# Fitting a nanobody to the helices of ribonuclease VapC

This site on ribonuclease VapC from Pseudomonadota poses a mixed chemical problem: a binder must cover nonpolar helix faces while accommodating the charged and polar groups around them. All structures and outcomes here are computed, not measured.

Target sequence: MIALDSSALIALVQNEPEAQRIAERMAAAAKWLIGYPTELELHMVTAGKSNEAAARQVLHRLIGDAERISFDRVHLTAAQLAFDRFGKGRHPAALNYGDCMAYAVARVANCPLLYKGEDFARTDIRPVL

Starting nanobody, the first working design: EVQLVESGGGVVQPGGSLRLSCAASGFTYPLDEMYWYRQAAGIERELIAAINYVGIADYVDSVKGRFTISRDNSENTMYLQMNSLRAEDTGLYYCARLQVGLFSPSVDEEDNISWGQGTLVTVSS

The two are predicted to dock like this:
């Protein structure tokens, strides 16, 4: 079971150097979790690079079978703690709004987070990559 | 541009087995879906099996339980294992590939499908 961050999914959609490795790790995982706030972020970024219809088609095929996680009070607590400890302006990890949303899903589910880049690497979250 | 080459077709007796392969070459990209279609003489081509980029498969009822689609992304190859073959399975088998995402030439998915040339399967006693 793994949680999905937008940074990794965007890398796959844009065929960045990590795309094949990301696809392989998604294929190896029994289950994918994505928070609805992270899905919105992914839609907005993808639509901005193309158009809204293309973004919906891409997301459907990319994460259609992922379990969607609502952002509730338990996730809020986890996201607040992530911001307090690792947030932008507070820590070198510099987690932003979207990062805290993805962090919360992984923390609450107690599973690794699939991400790309350095921000999460400077936190205590377990990586998939 | 992606090129698809099918192989493994041939003549087999009823109840027999065949394994078809579809090798992809040229520009490849992990976010795709791949398909097997078949066409009997005088009939429109029909979708029989699909597999997405992470290996999730789906089948039409007439082949479910007898055919297995699989893929090996390290070799860019898709397979169709056909067991318990029947005379009705006779036809030309096509591999197809849909490229998904922002590298697709068109937002209209039908325009982004690449096709192989087909491999003939004949089931006869």
């Amino acid at each position: 079971m793994i949680a999905l961050d937008s940074s990794a999914l965007i890398a796959l959609v844009q065929n960045e150097p990590e795309a094949q490795r990301i696809a392989e790790r998604m294929a190896a995982a029994a289950k994918w979790l994505i928070g609805y706030p992270t899905e919105l972020e992914l839609h907005m970024v993808t639509a901005g690079k193309s158009n809204e219809a293309a973004a919906r088609q891409v997301l459907h095929r990319l994460i259609g079978d992922a379990e969607r996680i609502s952002f509730d009070r338990v996730h809020l607590t986890a996201a607040q703690l992530a911001f307090d400890r690792f947030g932008k302006g507070r820590h070198p990890a510099a987690l932003n709004y979207g990062d805290c949303m993805a962090y919360a899903v992984a923390r609450v589910a107690n599973c690794p987070l699939l991400y790309k880049g350095e921000d999460f690497a400077r936190t205590d979250i377990r990586p998939v990559l | 541009e992606v090129q698809l080459v099918e192989s493994g077709g041939g003549v087999v007796q009823p109840g027999g087995s065949l394994r078809l392969s579809c090798a992809a070459s040229g520009f490849t990209y992990p976010l795709d879906e791949m398909y097997w279609y078949r066409q009997a003489a005088g009939i429109e081509r029909e979708l029989i099996a699909a597999i997405n980029y992470v290996g999730i498969a789906d089948y039409v009822d007439s082949v479910k339980g007898r055919f297995t689609i699989s893929r090996d992304n390290s070799e860019n190859t898709m397979y169709l294992q056909m067991n318990s073959l029947r005379a009705e399975d006779t036809g030309l088998y096509y591999c197809a590939r849909l490229q998904v995402g922002l590298f697709s030439p068109s937002v209209d998915e039908e325009d982004n499908i690449s096709w192989g040339q087909g491999t003939l399967v004949t089931v006869s006693s």

Numbering is sequential along each chain, not an antibody scheme. Residues belong to the nanobody unless marked as the target's.

## Y to M at position 53, L to V at position 102

Y53 in CDR2 rests on target L62 and hydrogen-bonds to its backbone. L102 in CDR3 contacts target V13, T46, K49 and S50. Is this variant a stronger binder?

Prediction: No, far weaker. No reliable binding pose emerges, and either mutation could be responsible.

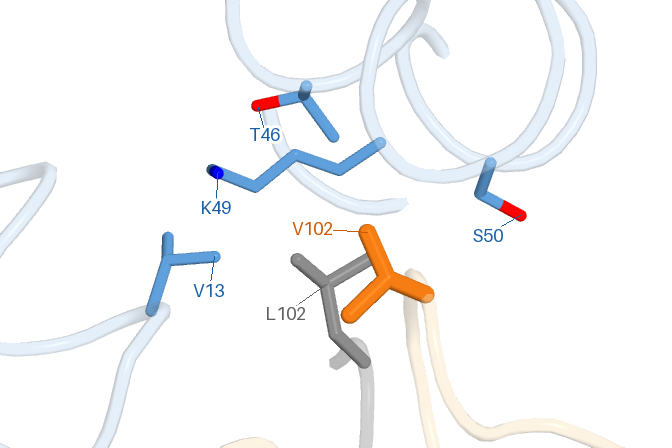
L to V at position 102 (old gray, new orange), with target V13, T46, K49 and S50 (blue). Only one of the repeated predictions is pictured each time, with dashes for its possible hydrogen bonds; the description keeps to bonds found in a majority of the models.

## Y to R at position 29, P to L at position 30

In CDR1, Y29 touches target N15, and P30 touches target A19. Do these mutations compromise recognition?

Prediction: No, recognition is essentially unaffected. R29 grazes target N15, while L30 keeps the nonpolar contact with target A19. Neither mutation is kept.

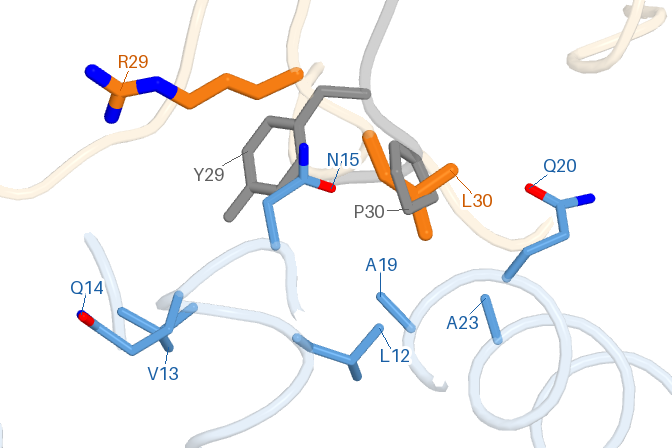
Y to R at position 29 and P to L at position 30, near target N15 and A19.

## I to R at position 56, G to S at position 101

I56 only brushes target D65, as G101 does target V58. Is binding lower or higher afterward?

Prediction: Higher. R56 lies against target W32 and forms a salt bridge with target D65, while S101 stays marginal. Charge pairing plausibly helps, though it is not tested alone. Both mutations enter the working design.

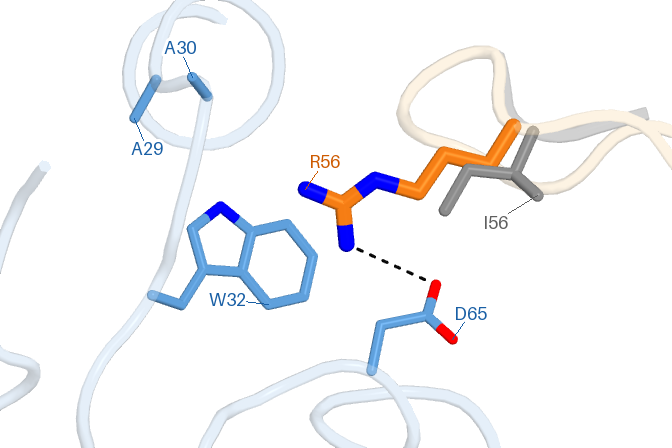
I to R at position 56, near target W32 and D65.

## P to V at position 30, V to L at position 54

P30 now contacts target L12 and N15; V54 covers target M26, A27 and W32. Do these mutations sacrifice binding strength?

Prediction: No, strength improves, and both are kept. L54 has the same partners, while V30 meets target L12, A19 and Q20. The backbones of V30 and T28 hydrogen-bond to target N15, perhaps because removing proline frees an amide and relaxes the loop.

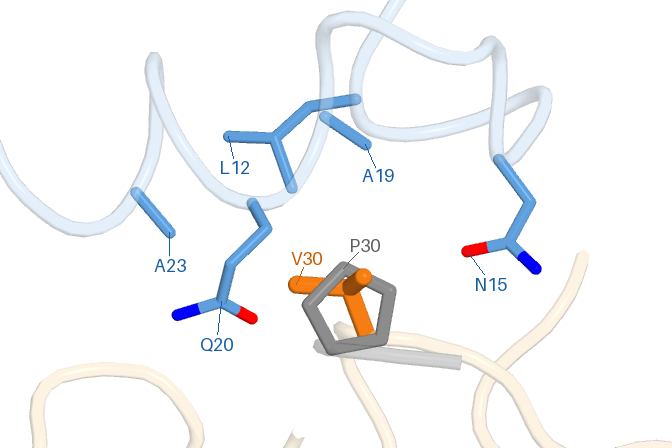
P to V at position 30, near target L12, N15, A19 and Q20.

## Y to I at position 53, L to W at position 102

Y53 contacts target A23 and L62; L102 nestles among target V13, T46, K49 and V58. Is this variant a stronger binder?

Prediction: No, far weaker, with no dependable pose. Tryptophan may overfill leucine's space, and losing the ring at 53 may also hurt.

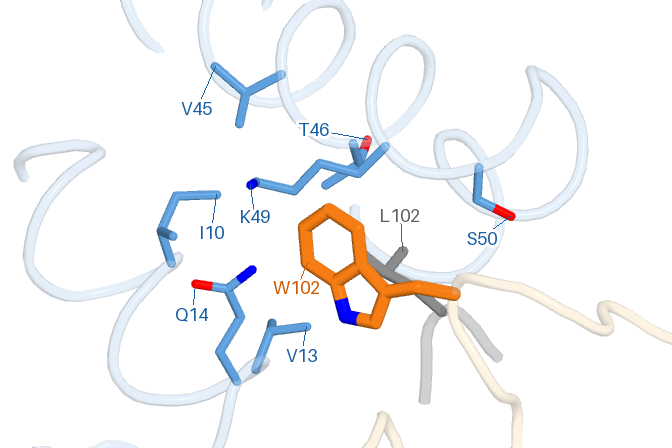
L to W at position 102, near target V13, T46 and K49.

## V to A at position 30, E to R at position 33

V30 touches target L12, A19 and Q20; E33 forms a salt bridge with target R61. Do these mutations compromise recognition?

Prediction: Yes, severely. The nanobody cannot be placed reliably. R33 probably repels target R61, and alanine offers less packing surface.

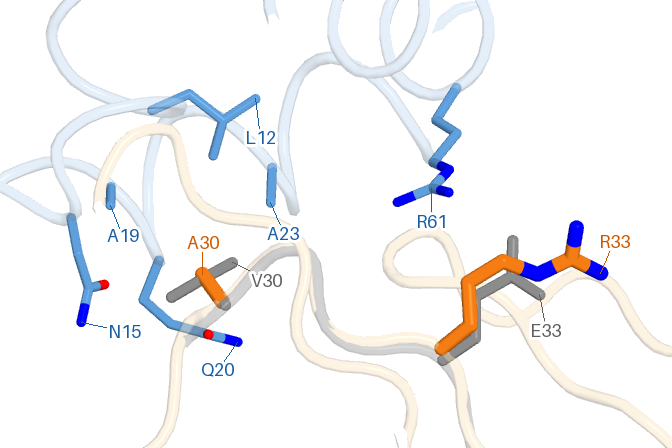
V to A at position 30 and E to R at position 33, with target A19 and R61.

## L to W at position 54, L to Q at position 102

L54 covers target M26, A27 and W32; L102 sits between target V13 and V58. Is binding lower or higher afterward?

Prediction: Much lower, without a convincing pose. Crowding at 54 and burial of a polar amide at 102 are both plausible causes.

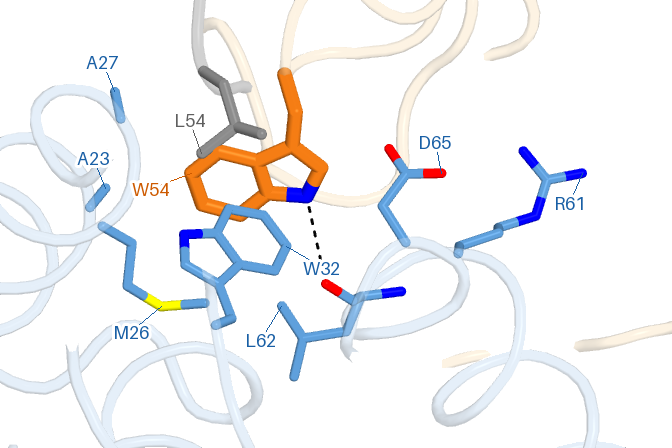
L to W at position 54, near target M26, A27 and W32.

## L to G at position 98, L to I at position 102

L98 grazes target R61; L102 contacts target V13, T46, K49 and V58. Do these mutations sacrifice binding strength?

Prediction: Yes, a great deal. G98 makes no lasting contact. I102 trades target T46 and K49 for target S50 and A54, and F103 leaves target K49 and S50. Altered branching or glycine's flexibility may unsettle CDR3.

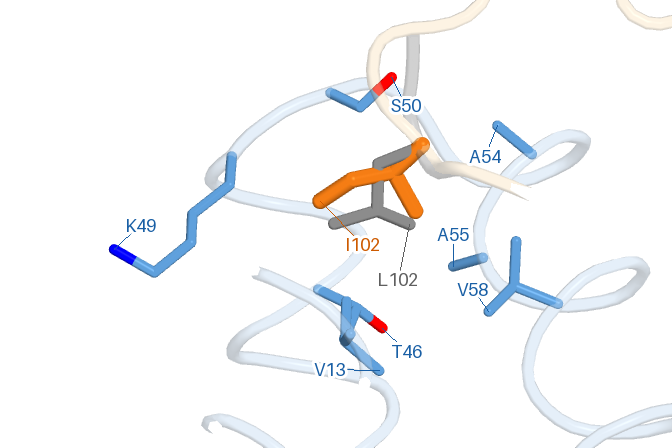
L to I at position 102, near target V13, S50, A54 and V58.

## Y to S at position 29, Y to I at position 53

Y29 leans on target N15, and Y53 on target A23 and L62. Is this variant a stronger binder?

Prediction: No, far weaker. S29 disengages and I53 merely skims target A23. Hydrogen bonds from V30 to target N15 and framework N73 to target Q20 also disappear, suggesting that the smaller side chains disturb neighboring contacts.

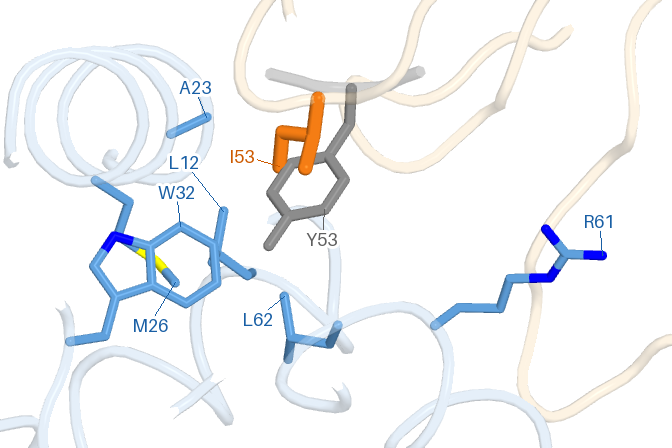
Y to I at position 53, near target A23 and L62.

## S to V at position 101, V to N at position 107

S101 brushes target V58; the V107 backbone hydrogen-bonds to target Q57. Do these mutations compromise recognition?

Prediction: Yes, recognition suffers. V101 remains peripheral and N107 loses the hydrogen bond. Since that bond uses the backbone, a changed loop shape seems likely.

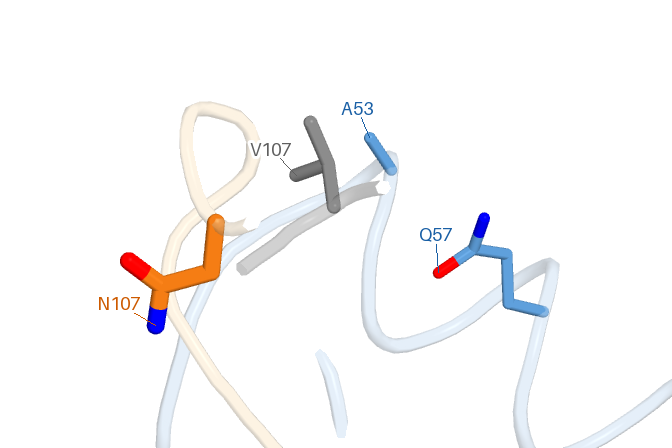
V to N at position 107, near target A53 and Q57.

## Y to F at position 53, F to D at position 103

Y53 contacts target A23 and L62, hydrogen-bonding to the latter; F103 rests on target K49 and S50. Is binding lower or higher afterward?

Prediction: Neither; essentially the same, so the working design stays. F53 keeps the packing without the hydrogen bond, and D103 disengages. The ring at 53 may matter more than its hydroxyl, though new packing by V100 and L102 could offset losses.

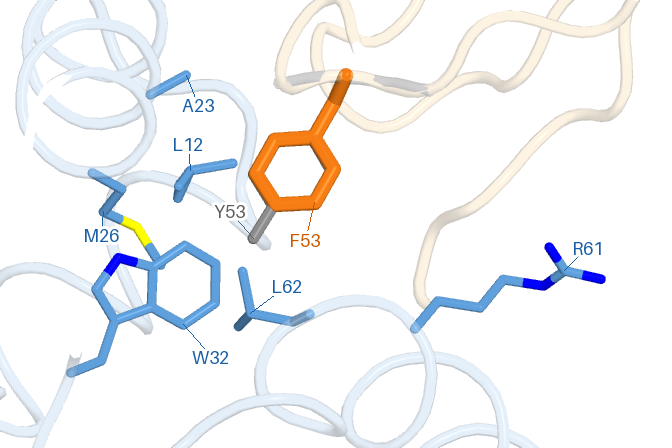
Y to F at position 53, near target A23 and L62.

## R to F at position 56, E to D at position 109

R56 now only grazes target W32 and D65; E109 forms a salt bridge with target R61. Do these mutations sacrifice binding strength?

Prediction: Yes, heavily, leaving no trustworthy pose. Aspartate may be too short to reach target R61, and phenylalanine removes a positive charge near target D65.

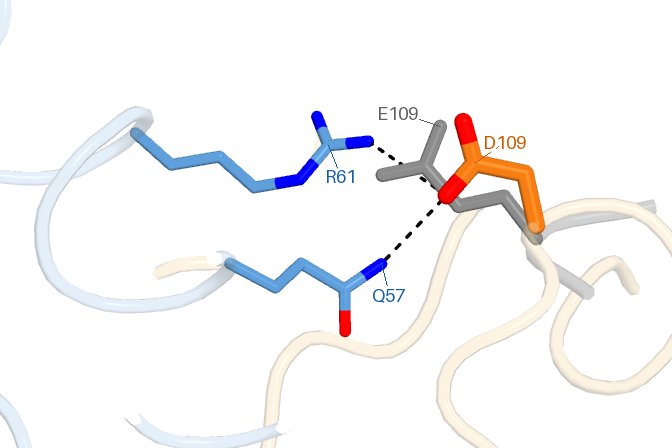
E to D at position 109, near target Q57 and R61.

## L to T at position 54, F to I at position 103

L54 covers target M26, A27 and W32; F103 meets target K49 and S50. Is this variant a stronger binder?

Prediction: No, weaker. T54 loses target M26, I103 only skims target Q14 and N15, and L102 and V107 lose their backbone hydrogen bonds. Polar threonine may suit the nonpolar patch poorly, or CDR3 may shift.

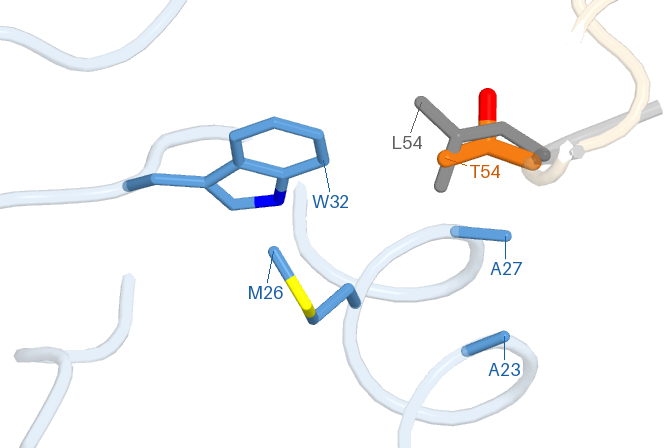
L to T at position 54, near target M26, A27 and W32.

## V to I at position 30, L to V at position 54

V30 touches target L12, A19 and Q20; L54 touches target M26, A27 and W32. Do these mutations compromise recognition?

Prediction: No, recognition improves, and both are kept. Their partners are unchanged, so the reason is unclear. Isoleucine may fill its space better; elsewhere, Y53 gains target M26 and V100 gains target V58.

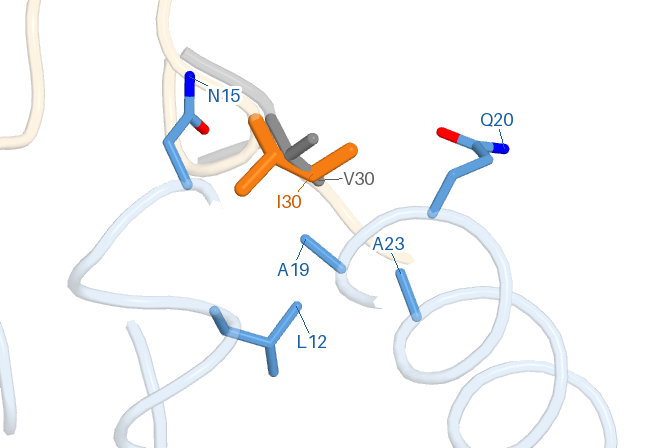
V to I at position 30, near target L12, A19 and Q20.

## F to Y at position 27, E to R at position 33

F27 brushes target N15; E33 pairs with target R61. Is binding lower or higher afterward?

Prediction: Much lower, and the pose is uncertain. Both variants carrying R33 fare badly, consistent with repulsion from target R61.

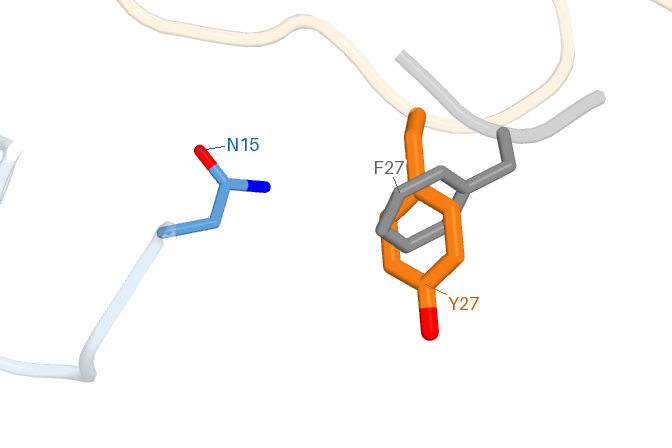
F to Y at position 27, overlaid on the earlier design's pose, near target N15.

## Y to M at position 53, L to Q at position 102

Y53 contacts target A23, M26 and L62; L102 contacts target V13, T46, K49, A54 and V58. Do these mutations sacrifice binding strength?

Prediction: Yes, greatly, with no credible pose. Flexible methionine may replace a flat ring poorly, and glutamine may be too polar for its surroundings.

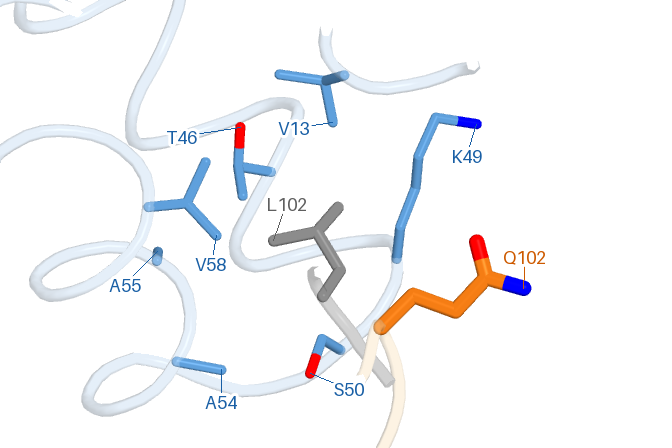
L to Q at position 102, near target V13, T46 and V58.

## L to V at position 31, L to V at position 102

L31 touches target L12, V13 and L62; L102 spans the pocket between target V13 and V58. Is this variant a stronger binder?

Prediction: No, weaker. V31 loses target V13, and V102 loses target K49, A54 and V58. Valine is nonpolar too, but apparently lacks the reach.

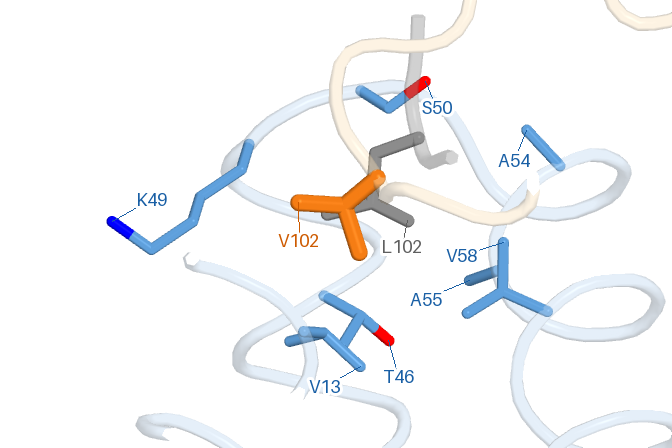
L to V at position 102, near target V13, K49, A54 and V58.

## What does this target want from a binder?

The best design carries P to I at position 30, I to R at position 56 and G to S at position 101, with valine back at 54. It is predicted to bind far better than the start.

Its sequence: EVQLVESGGGVVQPGGSLRLSCAASGFTYILDEMYWYRQAAGIERELIAAINYVGRADYVDSVKGRFTISRDNSENTMYLQMNSLRAEDTGLYYCARLQVSLFSPSVDEEDNISWGQGTLVTVSS

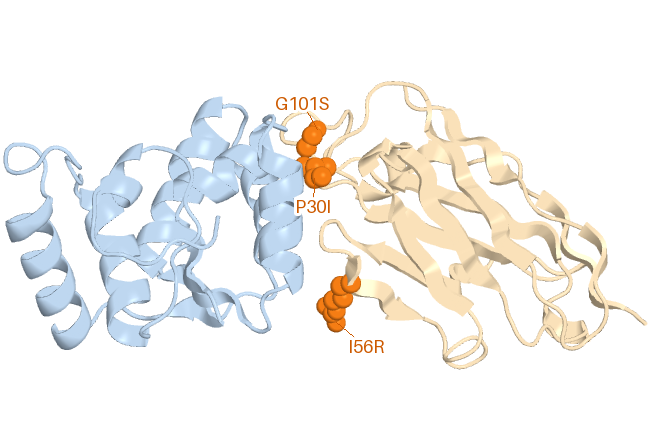
The final complex, with the target pale blue, the nanobody pale orange and side chains differing from the start as orange spheres.

The predictions favor closely fitted nonpolar side chains: isoleucine at 30, leucine at 31, an aromatic ring at 53, valine or leucine at 54, and leucine at 102 in the pocket between target V13 and V58. Around them, they favor E33 and E109 beside target R61, R56 near target D65, and loops that preserve backbone hydrogen bonds to target N15, S50 and Q57.

They disfavor positive charge at 33, a shorter acid at 109, losing the ring at 53, bulky or polar residues at 54, and every replacement tried at 102. Because the mutations come in pairs, these single-position preferences are largely inferences.